Scientist: Which surface does this antibody Fv cover on the molybdopterin synthase sulfur carrier subunit from Ectothiorhodospiraceae?

Target: MELELHGVLSEAAGRERMELGVAPGERVADVLERLGAEVPELVPHLARVACAVGDTLVPRATVLEGNERLALLPPVSGG

Starting design: VH: EVQLVQSGAEVKKPGSSVKVSCKASGYTFRNYDISWVRQAPGQGLEWMGEIFLLYNMAYYAQKFQGRVTITADESTSTAYMELSSLRSEDTAVYYCARVNPYTNSFDYWGQGTLVTVSS VL: NFMLTQPHSVSESPGKTVTISCTRSSGSIGYNSVQWYQQRPGSAPTTVIYRYDQRPSGVPDRFSGSIDSSSNSASLTISGLKTEDEADYYCQSDDYALGITVFGGGTKLTVL

Folding the sequences together gives this model.
Amino acid sequence: MELELHGVLSEAAGRERMELGVAPGERVADVLERLGAEVPELVPHLARVACAVGDTLVPRATVLEGNERLALLPPVSGG
Amino acid sequence: EVQLVQSGAEVKKPGSSVKVSCKASGYTFRNYDISWVRQAPGQGLEWMGEIFLLYNMAYYAQKFQGRVTITADESTSTAYMELSSLRSEDTAVYYCARVNPYTNSFDYWGQGTLVTVSS
Amino acid sequence: NFMLTQPHSVSESPGKTVTISCTRSSGSIGYNSVQWYQQRPGSAPTTVIYRYDQRPSGVPDRFSGSIDSSSNSASLTISGLKTEDEADYYCQSDDYALGITVFGGGTKLTVL
């Protein structure tokens, strides 16, 4: 699954895109937990991001198939 | 200067609903989340939920899921919290607070709105 | 969901040092920043520490914060206690995966 990191997230991670292996049945929340463990620099920002699957904003309880594109959108658009 | 000004105190009967307003000024409203936190008399702070204004999404504490609705009107820079099916244990001061995304803190608070639920 | 547990009350004499603990029930204390708020009677809370150990402008340097991963806890330390420090203190943290926020139960600090 491809992650898109926007705004302050891309600055903190030093990249705009990354790949994570996601199994069917995992939720967006599970992906965020693993992302924070793998890229600790993101953790200060992850509590307040919006999540989008295929350009649609989704709740963190959303169940994934594992082949989606997940965008993480910070609360500020950047300065 | 940043200000959050809440609506006035309310007295409600059990089973009714209350809607508290929080008018923001002094900053770009849609760029900051607004959280709602309540405090029963002599008790601690209890987070109820938060609206993510940039994307118009709300998140709720599990305890309030199904009874609370948090909304906002960008044209008036006003957030709202509505709590339904009121009970006496909902008697509390209700605060709105602005969330600072860089510090993860509630950096500005409204003055609080006392909601009293009594028969 | 997780809980943040604080002592119900603490007391200490002026000029002394007090430490208020905040223990997280699940998930690592180090993965979700901890904030501390001071609340005086009849007033809204104000931030005294954010992101574990950072002070907002205007907060005296006698307020400090720390974490201890082995006990899964955060601490607020107030040195050189003054009578004006008498207040309720709350820790707060998040679950960054679920996007929820939790306050600790609060600690009443008495300065005798």
């Amino acid at each position: 699954m491809e992650l898109e990191l926007h705004g302050v997230l891309s600055e903190a991670a030093g990249r705009e895109r990354m790949e994570l292996g996601v199994a069917p049945g995992e939720r967006v929340a599970d992906v965020l937990e693993r992302l924070g463990a793998e890229v600790p620099e993101l953790v200060p920002h992850l509590a307040r991001v919006a999540c989008a699957v295929g350009d649609t904003l989704v709740p963190r309880a959303t169940v994934l198939e594992g082949n989606e594109r997940l965008a993480l959108l910070p609360p500020v658009s950047g300065g | 200067e940043v200000q959050l000004v809440q609506s006035g105190a309310e007295v409600k009967k059990p089973g009714s609903s209350v809607k508290v307003s929080c008018k923001a000024s002094g900053y770009t409203f849609r760029n900051y989340d607004i959280s709602w936190v309540r405090q029963a008399p002599g008790q601690g702070l209890e987070w109820m939920g938060e609206i993510f204004l940039l994307y118009n999404m709300a998140y709720y504490a599990q305890k309030f899921q199904g009874r609370v609705t948090i909304t906002a009107d960008e044209s008036t820079s006003t957030a709202y919290m509505e709590l339904s099916s009121l009970r006496s244990e909902d008697t509390a001061v209700y605060y709105c607070a602005r969330v600072n995304p860089y510090t993860n803190s509630f950096d500005y608070w409204g003055q609080g709105t006392l909601v009293t639920v009594s028969s | 969901n997780f809980m943040l547990t604080q002592p119900h009350s603490v007391s200490e004499s002026p000029g002394k040092t007090v430490t208020i603990s905040c223990t997280r029930s699940s998930g690592s204390i180090g993965y979700n920043s901890v904030q501390w708020y001071q609340q005086r009677p009849g007033s809204a809370p104000t931030t005294v520490i954010y992101r574990y150990d950072q002070r907002p402008s205007g907060v005296p340097d006698r307020f400090s914060g720390s974490i201890d991963s082995s006990s899964n806890s955060a601490s607020l330390t107030i040195s050189g206690l003054k009578t004006e420090d008498e207040a309720d203190y709350y820790c707060q943290s998040d679950d960054y995966a679920l996007g929820i926020t939790v306050f600790g139960g609060g600690t009443k600090l008495t300065v005798l």

Colleague: It covers the target's helical residues from Glu33 to Leu46, a loop bearing Arg48, and largely hydrophobic patches around Ala50, Leu57 and Pro75. Numbering is sequential along each chain. All structures and binding effects here are computed, not measured.

Scientist: Heavy-chain Tyr102 touches target Val76. Light-chain Tyr96 lies against target Glu33, Gly36, Val43, Leu46 and Ala47, hydrogen-bonding to the Glu33 backbone. What about heavy-chain Tyr102Val + light-chain Tyr96Ile?

Colleague: Predicted affinity decreases, and no reliable pose emerges. The smaller side chains probably cannot replace the rings, though either edit could be responsible.

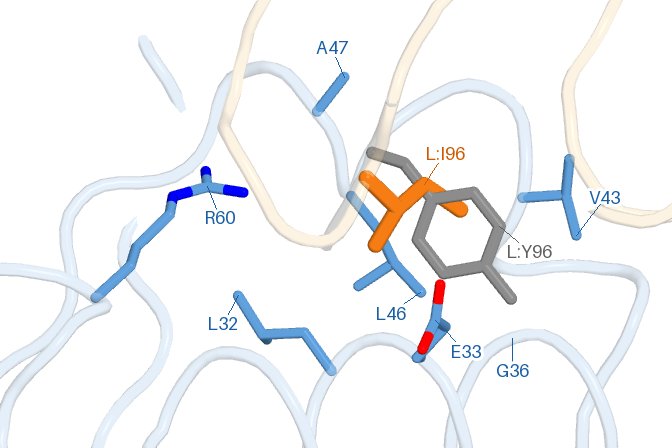
Light-chain Tyr96Ile near target Glu33, Val43 and Leu46, with the old side chain gray, the new orange and target residues blue. These views use one predicted model apiece and draw its polar contacts as dashes; the text counts only contacts that most of the models share.

Scientist: And heavy-chain Phe106Glu + light-chain Gly99Tyr? The phenylalanine grazes target Arg48, the glycine target Ala47 and Arg60.

Colleague: The design underperforms in silico, with its placement uncertain. A charge replacing a hydrophobic ring, or bulk replacing glycine, may disturb the binder's loops.

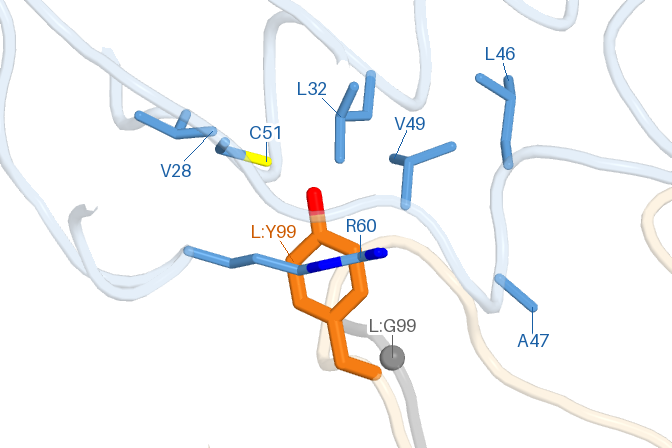
Light-chain Gly99Tyr laid onto the earlier pose, near target Ala47 and Arg60.

Scientist: Heavy-chain Leu54 rests on target Pro75 and Val76, and light-chain Thr101 hydrogen-bonds to target Arg48. What does heavy-chain Leu54Asp + light-chain Thr101Pro do?

Colleague: It is expected to hurt greatly. There is no dependable pose, but aspartate plausibly suits that nonpolar patch poorly, and proline lacks threonine's hydroxyl.

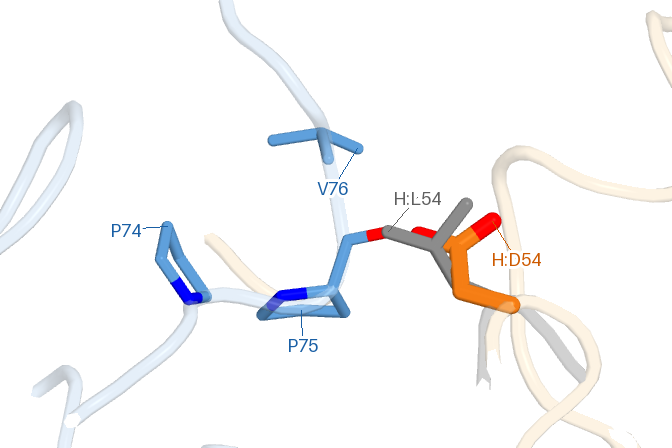
Heavy-chain Leu54Asp laid onto the earlier pose, near target Pro75 and Val76.

Scientist: Consider heavy-chain Tyr55Val + light-chain Ala97Glu. The tyrosine contacts target Ala50, Leu57 and Leu73 and hydrogen-bonds to the Pro74 backbone; the alanine touches target Glu33.

Colleague: The calculation strongly disfavors it and leaves the pose unresolved. Losing the ring and hydroxyl could matter, as could bringing two glutamates together.

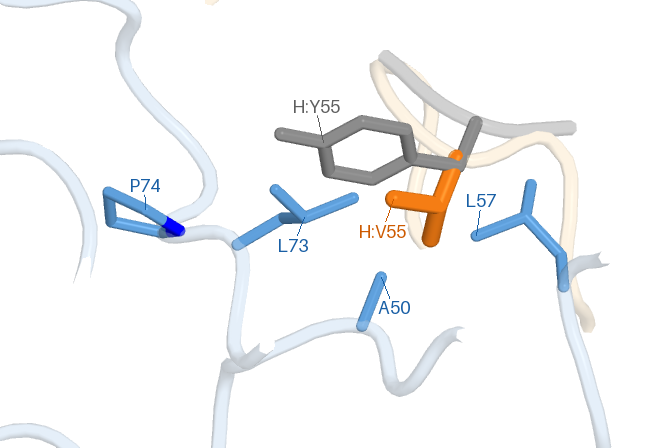
Heavy-chain Tyr55Val laid onto the earlier pose, near target Leu57, Leu73 and Pro74.

Scientist: What about heavy-chain Phe52Met + Met57Leu? The phenylalanine meets target Arg48, Val49, Ala50 and Pro75, the methionine target Leu57, Val58 and Pro59.

Colleague: Predicted affinity increases sharply, making this the best design so far. Heavy-chain Met52 keeps those contacts except Arg48, heavy-chain Leu57 only brushes target Ala50, and heavy-chain Leu54 gains target Ser77. A slimmer residue at 52 may let the loop settle, but neither edit is isolated.

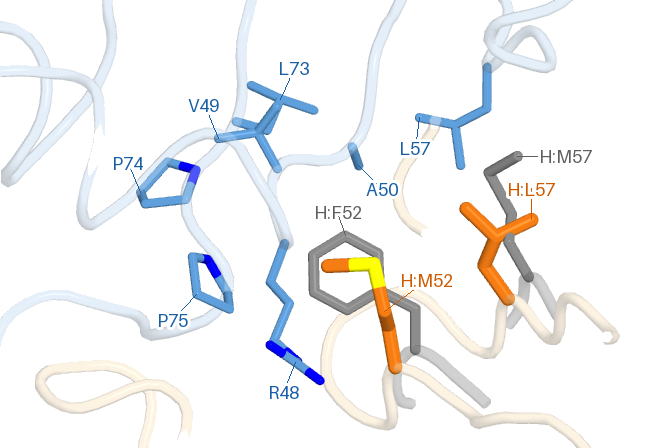
Heavy-chain Phe52Met + Met57Leu near target Val49, Ala50 and Pro75.

Scientist: From there, take heavy-chain Met52Leu + Pro101Leu + light-chain Ile29Thr. The methionine contacts target Val49, Ala50 and Pro75, the proline target Pro75 and Val76, and the isoleucine nothing consistently.

Colleague: It outperforms in silico, so all three edits carry forward. Heavy-chain Leu52 skims target Arg48 through Ala50, heavy-chain Leu101 touches target Pro75, and light-chain Thr29 makes no steady contact. Elsewhere, heavy-chain Leu57 and Tyr59 settle against target Ala50 and Arg60 respectively, and light-chain Tyr96 hydrogen-bonds to the target Ala37 backbone. The benefit may therefore be indirect.

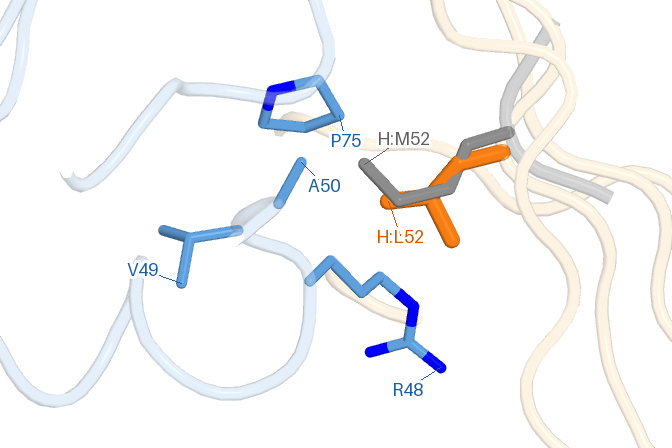
Heavy-chain Met52Leu near target Arg48, Val49 and Ala50.

Scientist: And heavy-chain Arg30Thr + Leu57Phe? The arginine has no lasting contact; the leucine rests on target Ala50.

Colleague: The calculation favors it, and it becomes the best design so far. Heavy-chain Phe57 spans target Leu57, Val58 and Pro59, heavy-chain Thr30 grazes target Pro75, and the bond to target Ala37 disappears. The ring plausibly covers that hydrophobic stretch well, though the threonine may contribute.

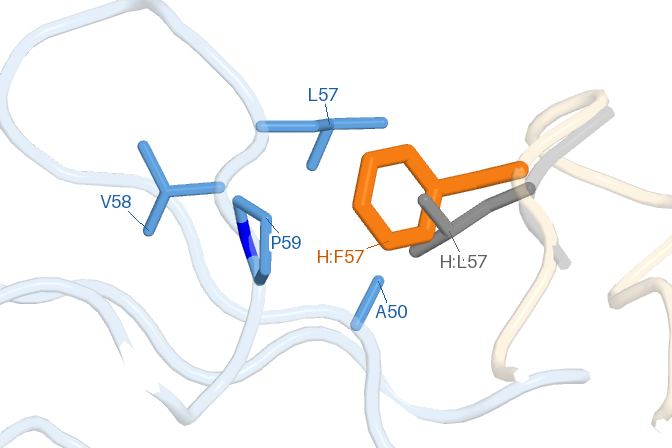
Heavy-chain Leu57Phe near target Leu57, Val58 and Pro59.

Scientist: Heavy-chain Leu101 now touches target Arg48 and Pro75, while light-chain Tyr96 still covers the helical patch. How does heavy-chain Leu101Val + light-chain Tyr96Met fare?

Colleague: It underperforms in silico. Valine keeps only target Pro75. Methionine retains most neighbors but loses packing and hydrogen bonding with target Glu33. These losses probably outweigh a new contact between light-chain Ala97 and target Ala29.

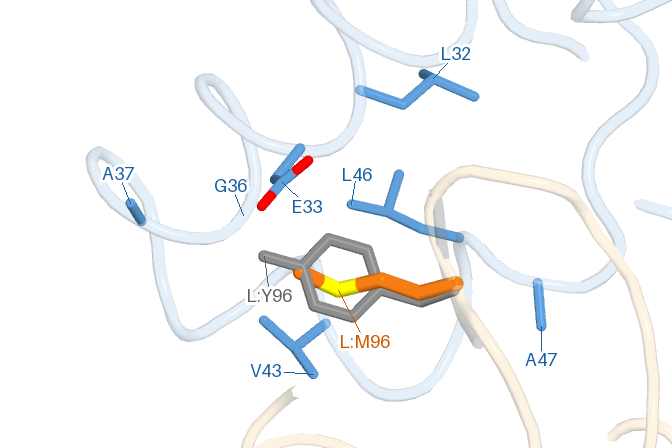
Light-chain Tyr96Met near target Glu33, Gly36 and Val43.

Scientist: Take heavy-chain Asn104Leu + light-chain Asp94Glu + Ala97Pro. The asparagine hydrogen-bonds to target Arg48 and the Pro44 backbone, the aspartate salt-bridges that arginine, and the alanine contacts target Glu33 and Arg60.

Colleague: Predicted affinity decreases. Glutamate preserves the bridge and proline adds target Ala29, but leucine makes neither hydrogen bond, and heavy-chain Leu101 leaves target Arg48. The missing polar bonds are a likely cost.

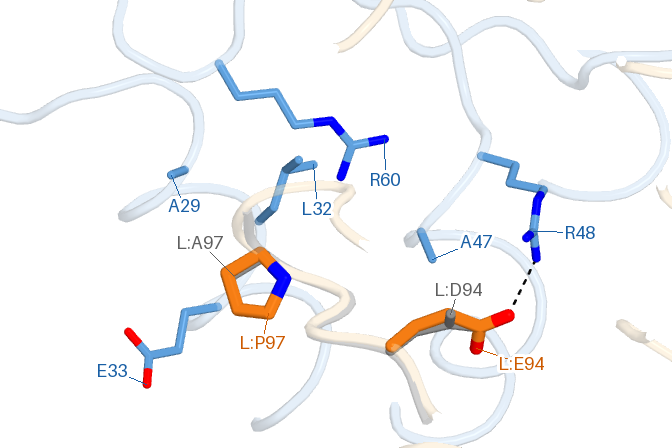
Light-chain Ala97Pro + Asp94Glu near target Ala29, Glu33 and Arg48.

Scientist: What about heavy-chain Leu52Trp + Leu101Pro? The first leucine touches target Ala50, the second target Arg48 and Pro75.

Colleague: That is heavily disfavored by the calculation. Tryptophan contacts target Arg48 through Ala50, and proline keeps Pro75. However, heavy-chain Tyr55 loses packing against target Pro74, and heavy-chain Tyr59 loses hydrogen bonds to target Arg60 and the Val49 backbone. The large ring may displace its neighbors.

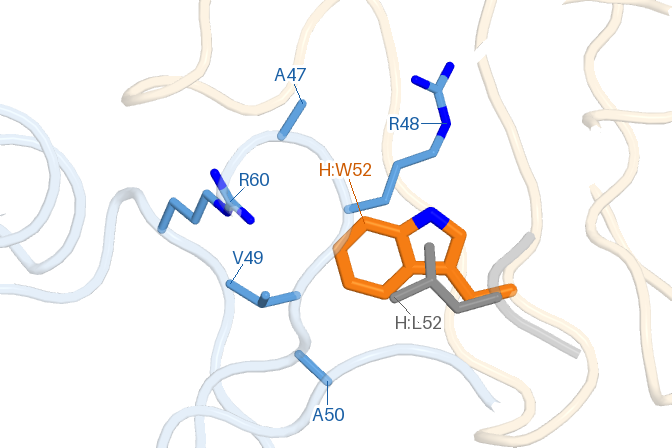
Heavy-chain Leu52Trp near target Arg48, Val49 and Arg60.

Scientist: And light-chain Asp94Ser + Leu98Lys + Gly99Ala? The aspartate contacts target Ala47 and pairs with Arg48; the others lightly touch the area around target Arg60.

Colleague: It is expected to hurt. Lysine stays peripheral and alanine meets target Arg60, but serine loses the salt bridge, a probable cause. Heavy-chain Glu50 also loses packing against target Arg48, and heavy-chain Asn104 its bond to target Pro44.

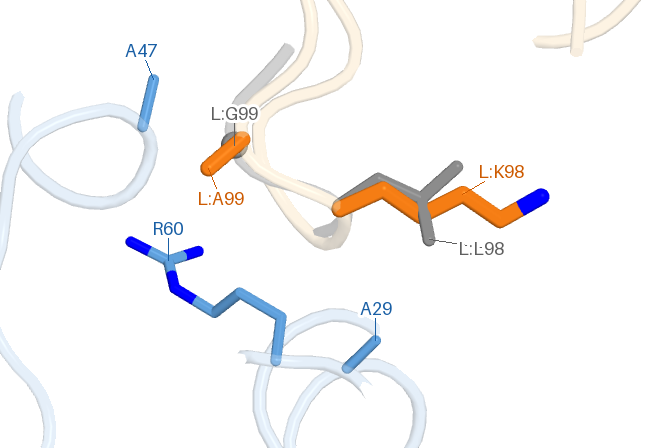
Light-chain Gly99Ala + Leu98Lys near target Ala29, Ala47 and Arg60.

Scientist: Consider light-chain Tyr96Val + Ala97Met + Thr101Tyr. The first two residues contact target Glu33 and Arg60, and the threonine bonds to target Arg48.

Colleague: Predicted affinity decreases steeply, without a trustworthy pose. The edits might both uncover the helical patch and crowd the arginine.

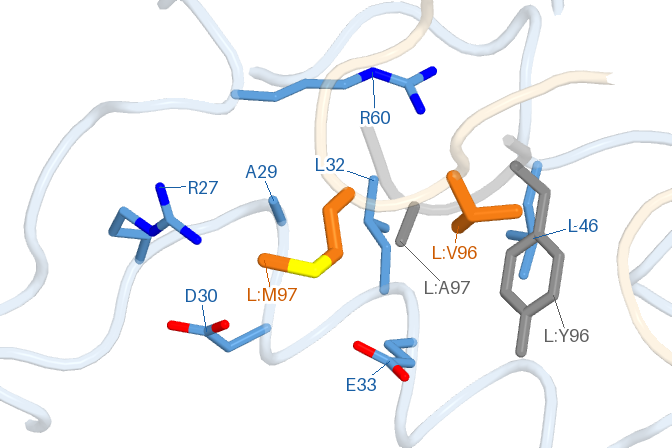
Light-chain Tyr96Val + Ala97Met near target Ala29, Glu33 and Arg60.

Scientist: How about heavy-chain Leu54Val + light-chain Tyr96Ser? The leucine spans target Pro75 through Ser77; the tyrosine covers the helical patch.

Colleague: It underperforms badly in silico. Valine reaches only target Pro75. Serine gains a hydrogen bond to the target Val43 backbone, but its packing shrinks to Leu46. Both replacements seem too short for their surfaces.

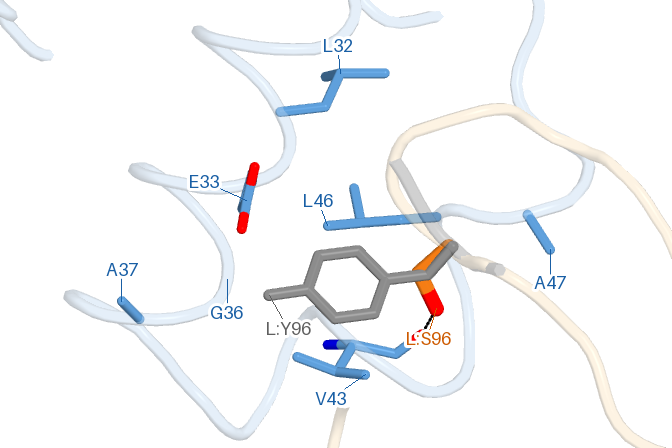
Light-chain Tyr96Ser near target Glu33, Val43 and Leu46.

Scientist: What of heavy-chain Leu52Trp + Leu101Pro + light-chain Thr29Ile? The leucines touch target Ala50, Arg48 and Pro75; the threonine has no stable partner.

Colleague: The calculation strongly disfavors it. Tryptophan again meets target Arg48 through Ala50, proline touches Arg48 and Pro75, and isoleucine finds no partner. Heavy-chain Tyr59 loses target Arg60, and heavy-chain Glu50 its packing against target Arg48, again suggesting crowding.

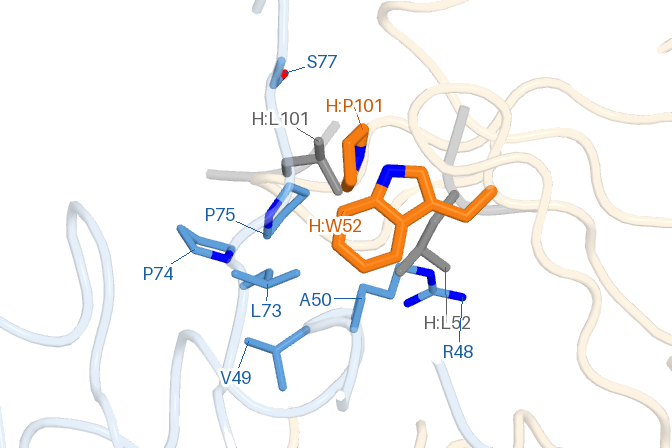
Heavy-chain Leu52Trp + Leu101Pro near target Arg48, Ala50 and Pro75.

Scientist: And heavy-chain Leu52Gln + light-chain Gly99Trp? The leucine sits on target Ala50, while the glycine brushes target Ala47 and Arg60.

Colleague: This is expected to hurt considerably, and the pose is uncertain. Glutamine may be too polar there, or tryptophan too large.

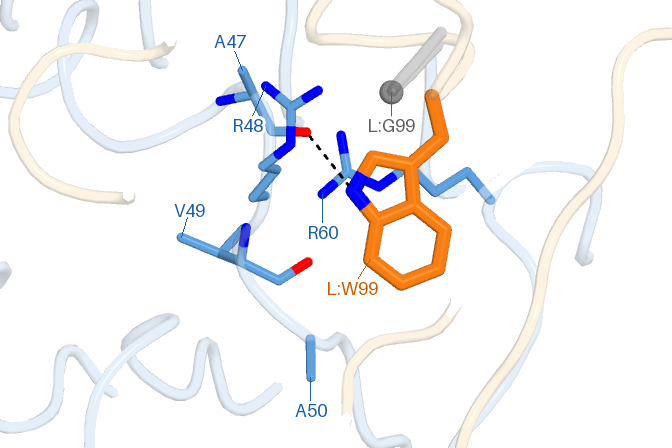
Light-chain Gly99Trp near target Ala47 and Arg60.

Scientist: What about just heavy-chain Leu101Pro + light-chain Thr29Ile? Only the leucine has steady contacts, with target Arg48 and Pro75.

Colleague: Predicted affinity is essentially unchanged, and the best design so far stays. Proline shifts to target Val76, and isoleucine remains unengaged. Since adding heavy-chain Leu52Trp to this pair gives a large predicted loss, the tryptophan appears responsible for that drop.

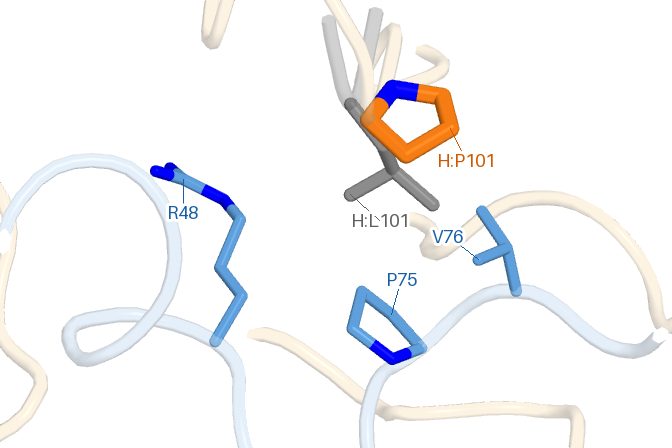
Heavy-chain Leu101Pro near target Arg48, Pro75 and Val76.

Scientist: Take heavy-chain Phe57Ile + Leu101Pro + light-chain Gly99Ala. The phenylalanine covers target Leu57 through Pro59, the leucine touches Arg48 and Pro75, and the glycine grazes Ala47 and Arg60.

Colleague: It underperforms in silico. Isoleucine retreats to target Ala50, which heavy-chain Leu52 loses; proline meets target Val76 and alanine target Arg60. Because proline seems tolerated, losing the ring is a plausible cause, though the alanine cannot be excluded.

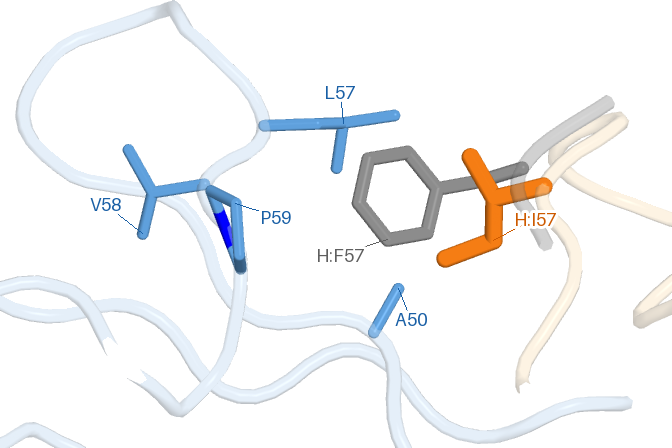
Heavy-chain Phe57Ile near target Ala50, Leu57 and Pro59.

Scientist: Which design comes out best overall?

Colleague: The one carrying heavy-chain Arg30Thr + Phe52Leu + Met57Phe + Pro101Leu + light-chain Ile29Thr. It far outperforms the start in silico, with a confidently modelled interface.

Final design: VH: EVQLVQSGAEVKKPGSSVKVSCKASGYTFTNYDISWVRQAPGQGLEWMGEILLLYNFAYYAQKFQGRVTITADESTSTAYMELSSLRSEDTAVYYCARVNLYTNSFDYWGQGTLVTVSS VL: NFMLTQPHSVSESPGKTVTISCTRSSGSTGYNSVQWYQQRPGSAPTTVIYRYDQRPSGVPDRFSGSIDSSSNSASLTISGLKTEDEADYYCQSDDYALGITVFGGGTKLTVL

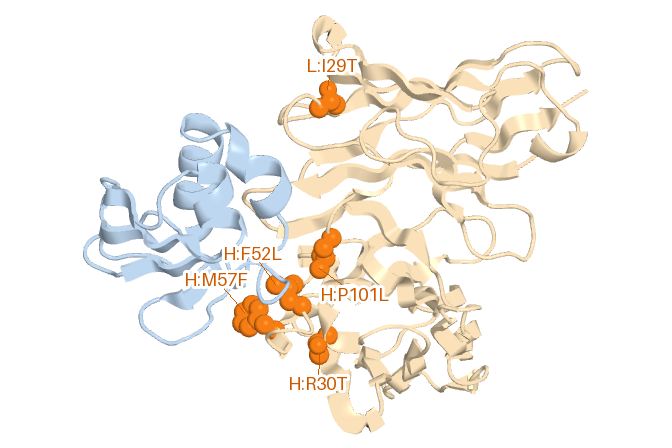
The final complex, with the target pale blue, the binder pale orange and side chains differing from the start as orange spheres.

Scientist: So what does this target want from a binder?

Colleague: The predictions favor surrounding target Arg48 with polar partners: salt bridges from heavy-chain Glu50 and light-chain Asp94, and hydrogen bonds from heavy-chain Asn104 and light-chain Thr101. They favor tyrosines that combine packing with hydrogen bonds, at light-chain 96 on the helical patch, heavy-chain 55 near target Pro74, and heavy-chain 59 near target Arg60. For hydrophobic coverage, they favor heavy-chain leucines at 52 and 54 with phenylalanine at 57, while heavy-chain 101 appears to accept leucine or proline.

They argue most directly against tryptophan at heavy-chain 52, despite its extra contacts. Designs that replace light-chain Tyr96, enlarge light-chain Gly99 or remove polar partners of target Arg48 are also disfavored, although those edits always come combined with others.